# Reading a nanobody interface with a Streptomyces DUF6415 protein

The target is a DUF6415 family natural product biosynthesis protein from Streptomyces.

Target sequence: MRARARRALTEAIPPDDLDSVVTALRGYAQRLIPDVERLAHEEPSGSAPRYAASVCVMTARDRLRLGNGGTLAVRIAVAQKLARAVTALCDHYENLGRQA

Starting nanobody, numbered sequentially along the chain: EVQLVESGGGVVQPGGSLRLSCAASGSISSRRYMAWYRQAPGKQRELVALINPDGTPASADSVKGRFTISRVNAKDTVYLQMNSLRPEDTALYYCYMLSLGSGRITEYWGQGTLVTVSS

In silico complex, binder last:
């Protein structure tokens, strides 16, 4: 999950790979969201780690509502937004899971 | 070792507005969640608003609709726009950074800026 999201943010995405990259990123976000949300709920009410993970989940859900876009530039921007969401979900999953 | 320096606090009438600023000595653009906390005399410190690295905000219910957090990553600066101020908003306001590393969380606190709302 993390490595593929990182590549989408740091390298040019070949146009032929773009749909495959977006599909993978959407799947990763969909799998991570319930786990991060559960871990956030285990943090104290009103704490910054809980707020940060909750905002991350909300952002990821909003980005999953995005269409893939029409032009190449918009399609790349959507992939990058999804990649940032997956990266953030991975960060919260790892950091909150370690602090259990 | 990030330092956070708040400014913009002061005395304002009920219904007034203030904008707080927080300057960071390091980058706030990656894995850095910025927030404002406040502490009124005799009360516990409470989160007021938080903004993720790419600009999505959240606010406590007590300030929702009145306070807006924002960030300008190119300037390493976070803002809190406070509108429709009430006497119960009187507090010391702290800038806060939550930095997510690989498998760990690091917290940074500013020294605070005082906001007084009085008639």
């Amino acid at each position: 999950m993390r490595a593929r999201a990182r590549r989408a943010l740091t390298e040019a995405i070949p146009p032929d790979d773009l749909d495959s990259v977006v599909t993978a990123l959407r799947g990763y976000a969909q799998r991570l969201i319930p786990d991060v949300e559960r871990l956030a709920h285990e943090e104290p009410s009103g704490s910054a780690p809980r707020y940060a993970a909750s905002v991350c989940v909300m952002t990821a859900r909003d980005r999953l509502r995005l269409g893939n876009g029409g032009t190449l530039a918009v399609r790349i921007a959507v992939a990058q937004k999804l990649a940032r969401a997956v990266t953030a979900l991975c960060d919260h999953y790892e950091n909150l899971g370690r602090q259990a | 070792e990030v330092q956070l320096v708040e400014s913009g606090g002061g005395v304002v009438q009920p219904g007034g507005s203030l904008r707080l600023s927080c300057a960071a000595s390091g980058s706030i653009s990656s894995r850095r969640y910025m927030a404002w906390y406040r502490q009124a005399p005799g009360k516990q410190r409470e989160l007021v608003a938080l903004i993720n690295p790419d600009g999505t905000p959240a606010s406590a219910d007590s300030v929702k609709g009145r306070f807006t957090i924002s960030r300008v990553n190119a300037k390493d600066t976070v803002y809190l726009q406070m509108n429709s101020l009430r006497p119960e908003d009187t507090a010391l306001y702290y800038c806060y950074m939550l930095s997510l590393g690989s498998g760990r969380i690091t917290e940074y606190w500013g020294q605070g800026t005082l906001v007084t709302v009085s008639s």

All structures and outcomes here are computed predictions, not measurements.

## The loops facing the target's helices

Q: Binder Tyr33 rests against target Ala52 and His92, hydrogen-bonding to the histidine. Ser59 grazes target Tyr51, and Gly103's backbone hydrogen-bonds to target Asn95 and Arg98. What does Y33R/S59T/G103F do?

A: This trial scores far below the baseline, the best design so far. No reliable pose emerges. Arginine may fit the tyrosine's site poorly, but any of the changes could be responsible.

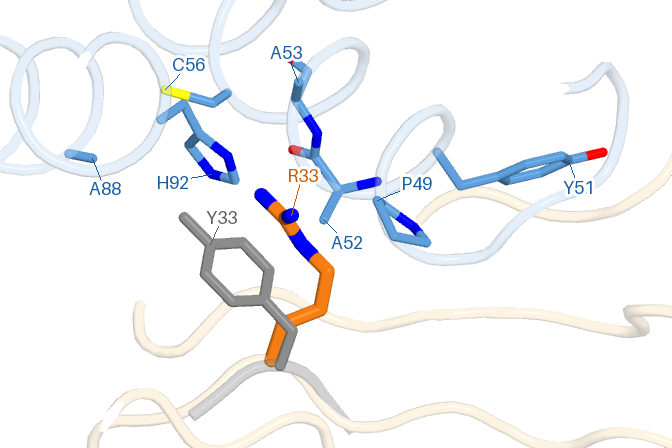
Y33R overlaid on the baseline pose near target Ala52 and His92, with the old side chain gray, the new orange and target residues blue. Dashes in these pictures mark polar contacts in a single prediction; the discussion ignores those that don't recur across predictions.

Q: Binder Leu50 lies against target Ala48, Tyr51 and Ala52, Asp54 forms a salt bridge with target Arg63, and Ser59 brushes target Tyr51. How does L50Y/D54P/S59K fare?

A: It is expected to be a much weaker binder, and its placement is uncertain. Tyrosine may crowd position 50, and proline cannot form a salt bridge.

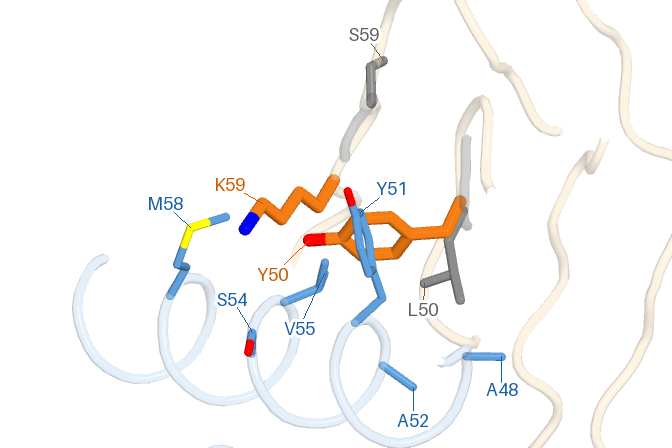
L50Y/S59K overlaid on the baseline pose near target Ala48, Tyr51 and Ala52.

Q: Binder Thr56 touches target Val55 and hydrogen-bonds to Thr59. Ala58 meets target Tyr51, and Gly101's backbone bonds to target Asn95. What about T56Y/A58Y/G101P?

A: It is inferior by the score. Tyr56 covers target Val55, Met58 and Thr59 and hydrogen-bonds to Asp62, while Tyr58 adds target Val55. The extra packing may not repay the loss of both original hydrogen bonds.

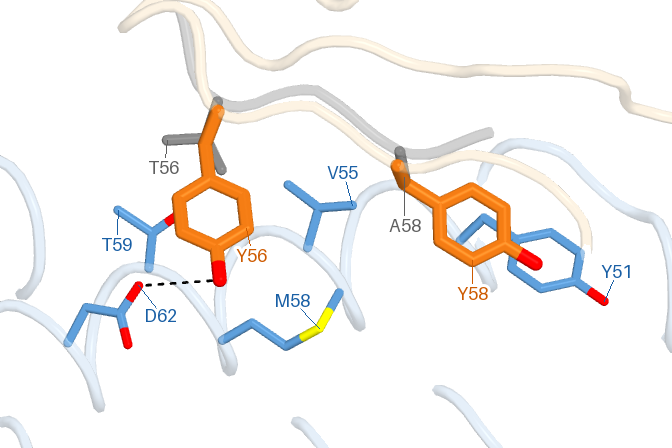
T56Y/A58Y beside target Tyr51, Val55, Thr59 and Asp62.

Q: Binder Arg31 pairs with target Asp91 but sits near the like-charged target Arg2. Tyr96 contacts target Ala48, and Leu100 target His92. What follows from R31K/Y96F/L100Y?

A: The combination is computed to be highly unfavorable. Without a dependable pose, contacts cannot explain why.

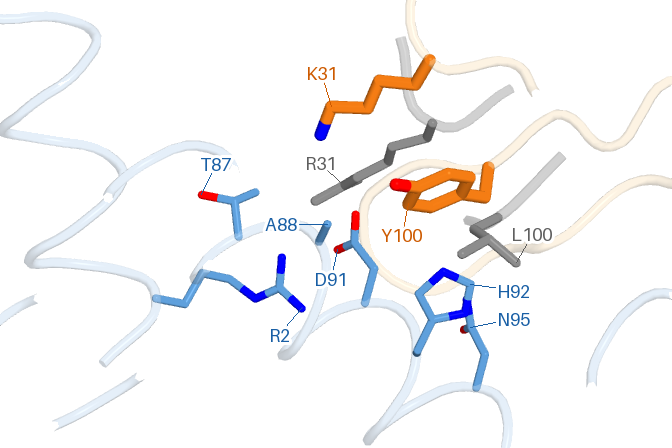
R31K/L100Y near target Arg2, Asp91 and His92.

Q: Binder Asn52 touches target Val55 and hydrogen-bonds to Thr59. Ala58 meets target Tyr51, and Ile105 target Asn95. How does N52S/A58L/I105Q compare?

A: It scores above the baseline and replaces it. Leu58 spans target Tyr51 and Val55, while Ser52 and Gln105 make only light contacts. Leucine may cover this hydrophobic patch better, and glutamine may suit the polar edge at target Asn95 and Gln99.

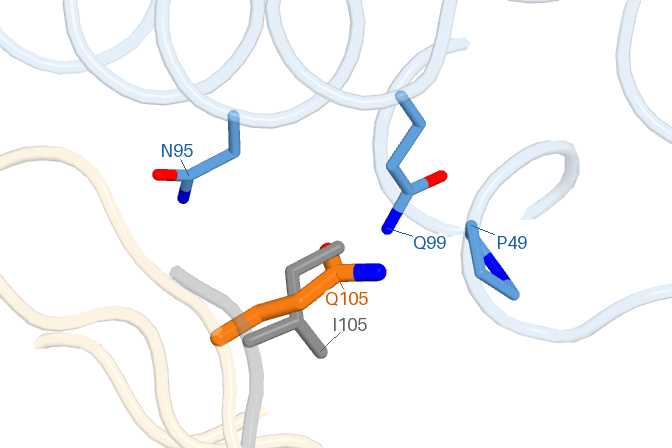
I105Q near target Pro49, Asn95 and Gln99.

## Around target Ala48, Ala52 and Arg98

Q: Binder Leu50 contacts target Ala48, Tyr51 and Ala52, Leu58 covers target Tyr51 and Val55, and Tyr96 meets target Ala48. What does L50A/L58T/Y96H do?

A: It is expected to hurt greatly. No trustworthy pose results, perhaps because smaller or more polar residues strip away hydrophobic packing.

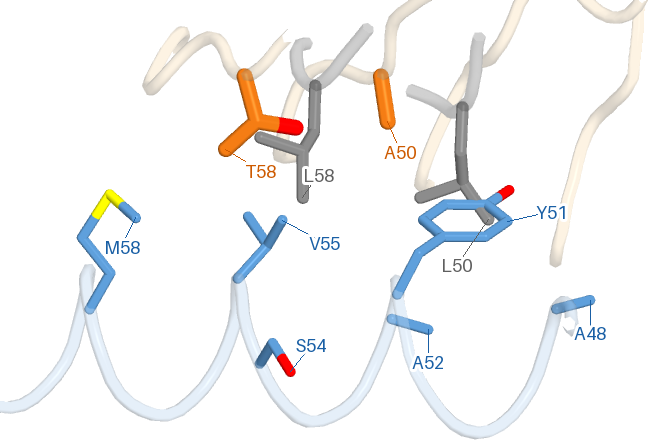
L50A/L58T beside target Tyr51, Ala52 and Val55.

Q: Binder Tyr33 touches target Ala52 and bonds to His92, Gly101 now grazes target Asn95, and Gly103's backbone bonds to target Arg98. Where does Y33F/G101L/G103E land?

A: It scores far below the baseline, with no settled placement. Phenylalanine lacks tyrosine's hydrogen-bonding hydroxyl, and replacing both glycines may strain CDR3.

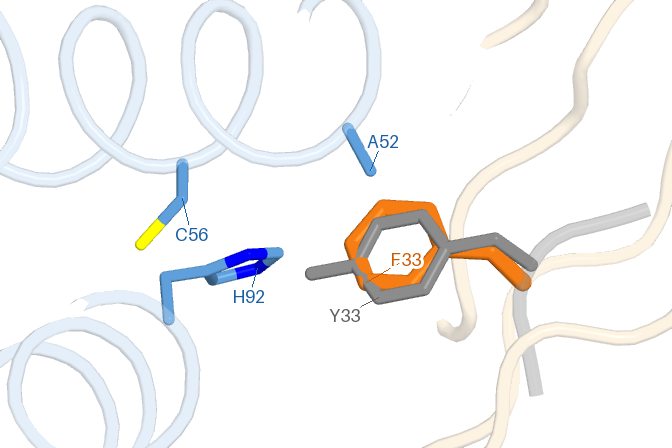
Y33F near target Ala52, Cys56 and His92.

Q: Binder Tyr33 and Gly103 have those same partners, and Arg104's backbone bonds to target Asn95. What happens with Y33V/G103L/R104K?

A: The variant is expected to be a weaker binder. Val33 still touches target Ala52, but all three positions lose their hydrogen bonds, a likely cost. Binder Asp54's salt bridge also disappears.

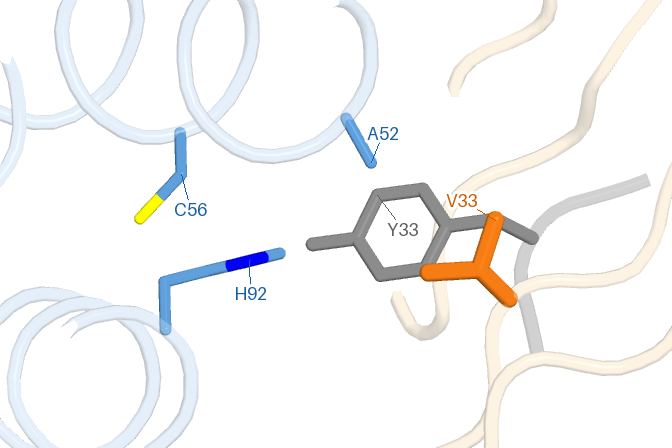
Y33V beside target Ala52, Cys56 and His92.

Q: Binder Asp54 pairs with target Arg63, Pro57 has no lasting contact, and Leu98 skims target Ala48, Pro49 and Ala52. How does D54E/P57S/L98M fare?

A: It is superior by the score and becomes the baseline. The new residues touch the target only lightly, the salt bridge goes, and binder Tyr37 releases target Ala48. Binder Tyr33, Leu50 and Ser52 now press on target Val55 in place of Leu58, so a resettled interface may explain the gain.

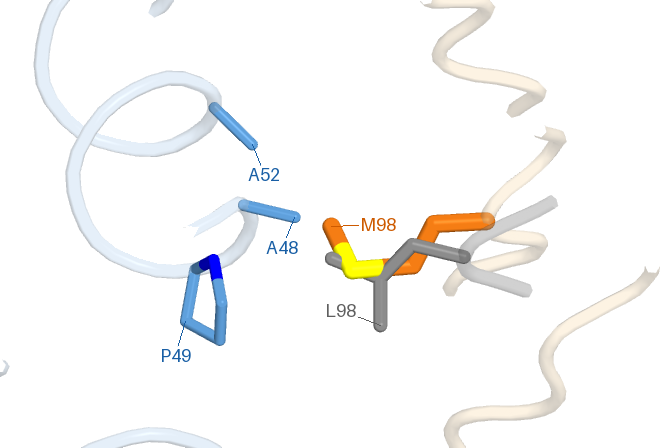
L98M near target Ala48, Pro49 and Ala52.

## Around target Val55 and His92

Q: Binder Tyr33 contacts target Ala52, Val55 and His92. Ser52 also meets target Val55, and Ser57 brushes target Val55 and Met58. What about Y33K/S52H/S57L?

A: These changes are computed to be very unfavorable, leaving the pose unresolved. Lysine may bury a charge where an aromatic ring fits.

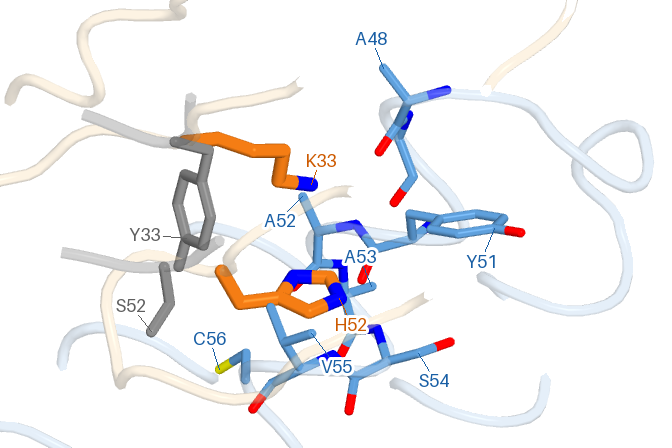
Y33K/S52H overlaid on the baseline pose near target Ala52 and Val55.

Q: Binder Glu54 grazes target Arg63, Thr56 touches target Val55 and Met58 and bonds to Thr59, and Leu58 meets target Tyr51. How does E54W/T56L/L58I compare?

A: By the score, it is far inferior. Trp54 reaches target Ala88 and Ile58 adds target Val55, which binder Leu50 loses. Leu56 keeps the packing but drops the hydrogen bond, suggesting that hydrophobic bulk is a poor substitute for the hydroxyl.

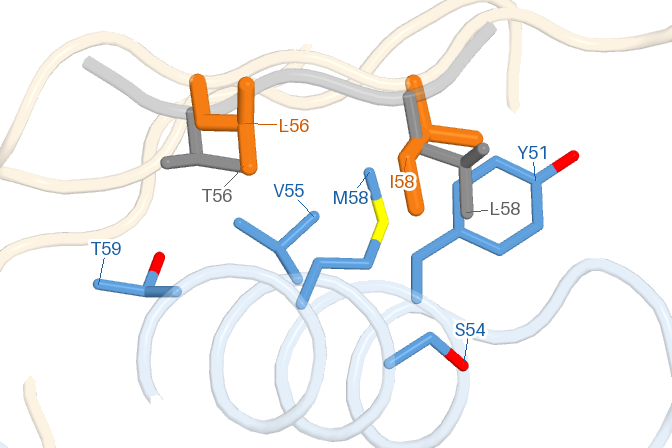
T56L/L58I beside target Tyr51, Val55 and Thr59.

Q: Binder Tyr33 sits against target Ala52, Val55 and His92, Leu58 against target Tyr51, and Tyr96 against target Ala48. What does Y33L/L58P/Y96L do?

A: It is expected to hurt badly, and no credible pose appears. Losing two aromatic rings may leave gaps, while proline may distort the backbone.

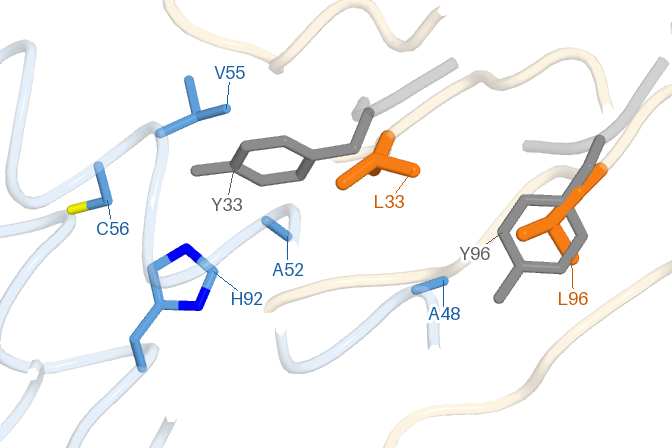
Y33L/Y96L near target Ala48, Ala52 and His92.

Q: Binder Leu50 nestles among target Ala48, Tyr51, Ala52 and Val55. Leu100 contacts target Asp91, His92 and Asn95, and Gly101 skims target Asp91. What follows from L50R/L100F/G101Y?

A: The trial scores far below the baseline and cannot be reliably placed. Arginine may disrupt the hydrophobic patch, and the added rings may crowd CDR3.

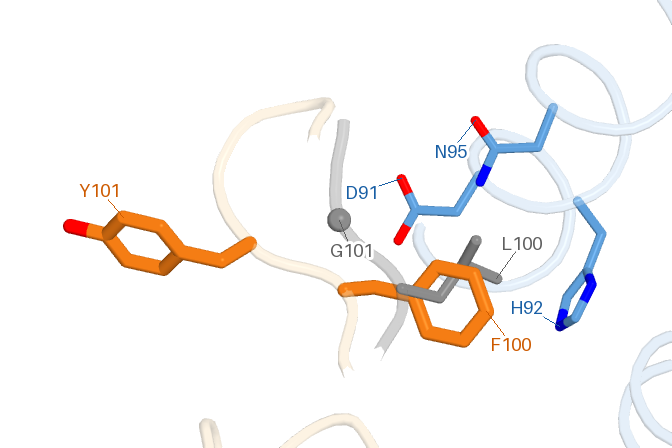
L100F/G101Y overlaid on the baseline pose near target Asp91, His92 and Asn95.

## From target Asp91 across to Tyr51

Q: Binder Pro53 and Ser99 make no persistent contact, and Ser102 brushes target Asp91 and Glu94. Where does P53R/S99Q/S102N land?

A: It is computed to be favorable and becomes the baseline. None of the new residues holds a target contact. Binder Met98 gains target Pro49, while Leu50 loses target Ala48 and Ser52 loses target Val55. These shifts do not clearly explain the gain.

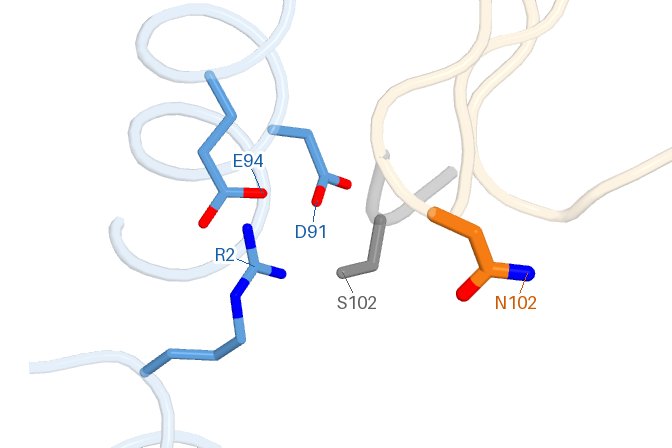
S102N near target Arg2, Asp91 and Glu94.

Q: Binder Leu58 leans on target Tyr51, Ser59 grazes it, and Tyr96 meets target Ala48. How does L58V/S59E/Y96D fare?

A: A much weaker binder is expected. Val58 adds target Val55 and Met58, but Asp96 loses contact, and the salt bridge to target Asp91 passes from binder Arg31 to Arg32. A short, charged aspartate probably replaces the ring's packing poorly.

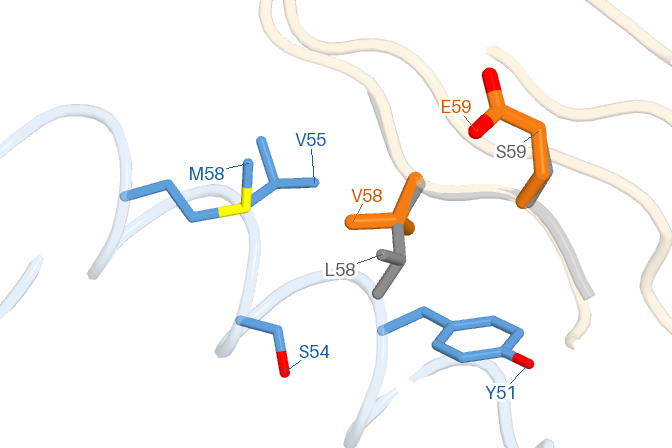
L58V/S59E beside target Tyr51, Val55 and Met58.

Q: Binder Arg31 touches target Ala88 and pairs with Asp91, Thr56 bonds to target Thr59, and Gly103's backbone bonds to target Arg98. What about R31S/T56I/G103R?

A: It scores below the baseline. Arg103 preserves the backbone bond, but Ser31 loses the salt bridge, Ile56 packs without a hydrogen bond, and binder Gln105 loses its bond to target Gln99. These polar losses plausibly account for the drop.

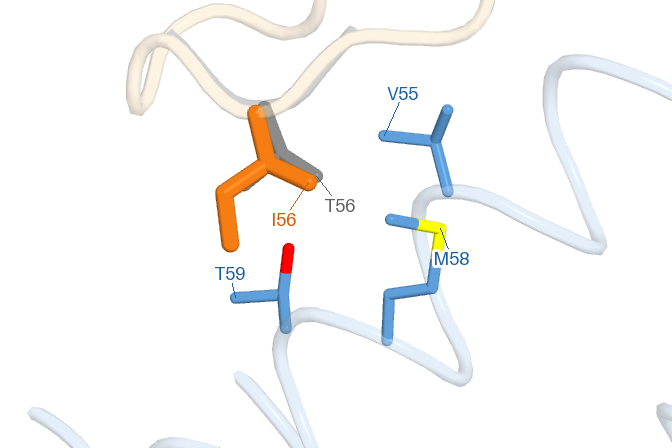
T56I near target Val55, Met58 and Thr59.

Q: Binder Arg31 contacts target Ala88 and Asp91, Arg53 has no stable partner, and Leu58 meets target Tyr51. What does R31F/R53K/L58F do?

A: It is far inferior by the score. Phe58 keeps target Tyr51, but neither Phe31 nor Lys53 holds a contact. Despite new hydrogen bonds elsewhere, losing the salt bridge and binder Ala60's backbone bond to target Tyr51 may be costly.

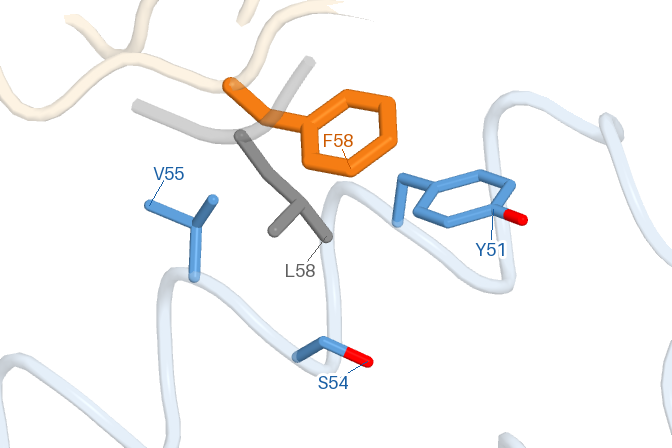
L58F beside target Tyr51, Ser54 and Val55.

## The whole interface

The best design carries N52S/A58L/I105Q, D54E/P57S/L98M and P53R/S99Q/S102N. It scores far above the start and has a confidently predicted interface.

Final sequence: EVQLVESGGGVVQPGGSLRLSCAASGSISSRRYMAWYRQAPGKQRELVALISREGTSLSADSVKGRFTISRVNAKDTVYLQMNSLRPEDTALYYCYMMQLGNGRQTEYWGQGTLVTVSS

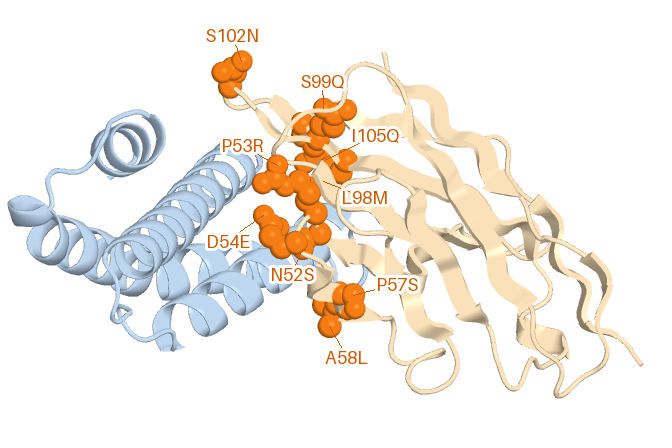
The final complex, with the target pale blue, the binder pale orange and changed side chains as orange spheres.

The predictions favor hydrophobic cover over the target stretch from Ala48 to Val55, supplied by binder Leu47, Leu50, Leu58, Tyr96 and Met98, with Leu100 against target His92.

Around that packing, they favor matched polar partners: binder Arg31 for target Asp91, Tyr33's ring and hydroxyl for target His92, and Thr56's small hydroxyl-bearing side chain for target Thr59. In CDR3, Gly103's backbone bonds to target Arg98, and Gln105's amide suits target Asn95 and Gln99.

Because changes always come in groups, single-position lessons remain inferences. Still, the predictions argue against replacing binder Arg31, Tyr33, Leu50 or Tyr96, placing aromatic rings at 58 or 100, or trading Thr56's hydrogen bond for bulk.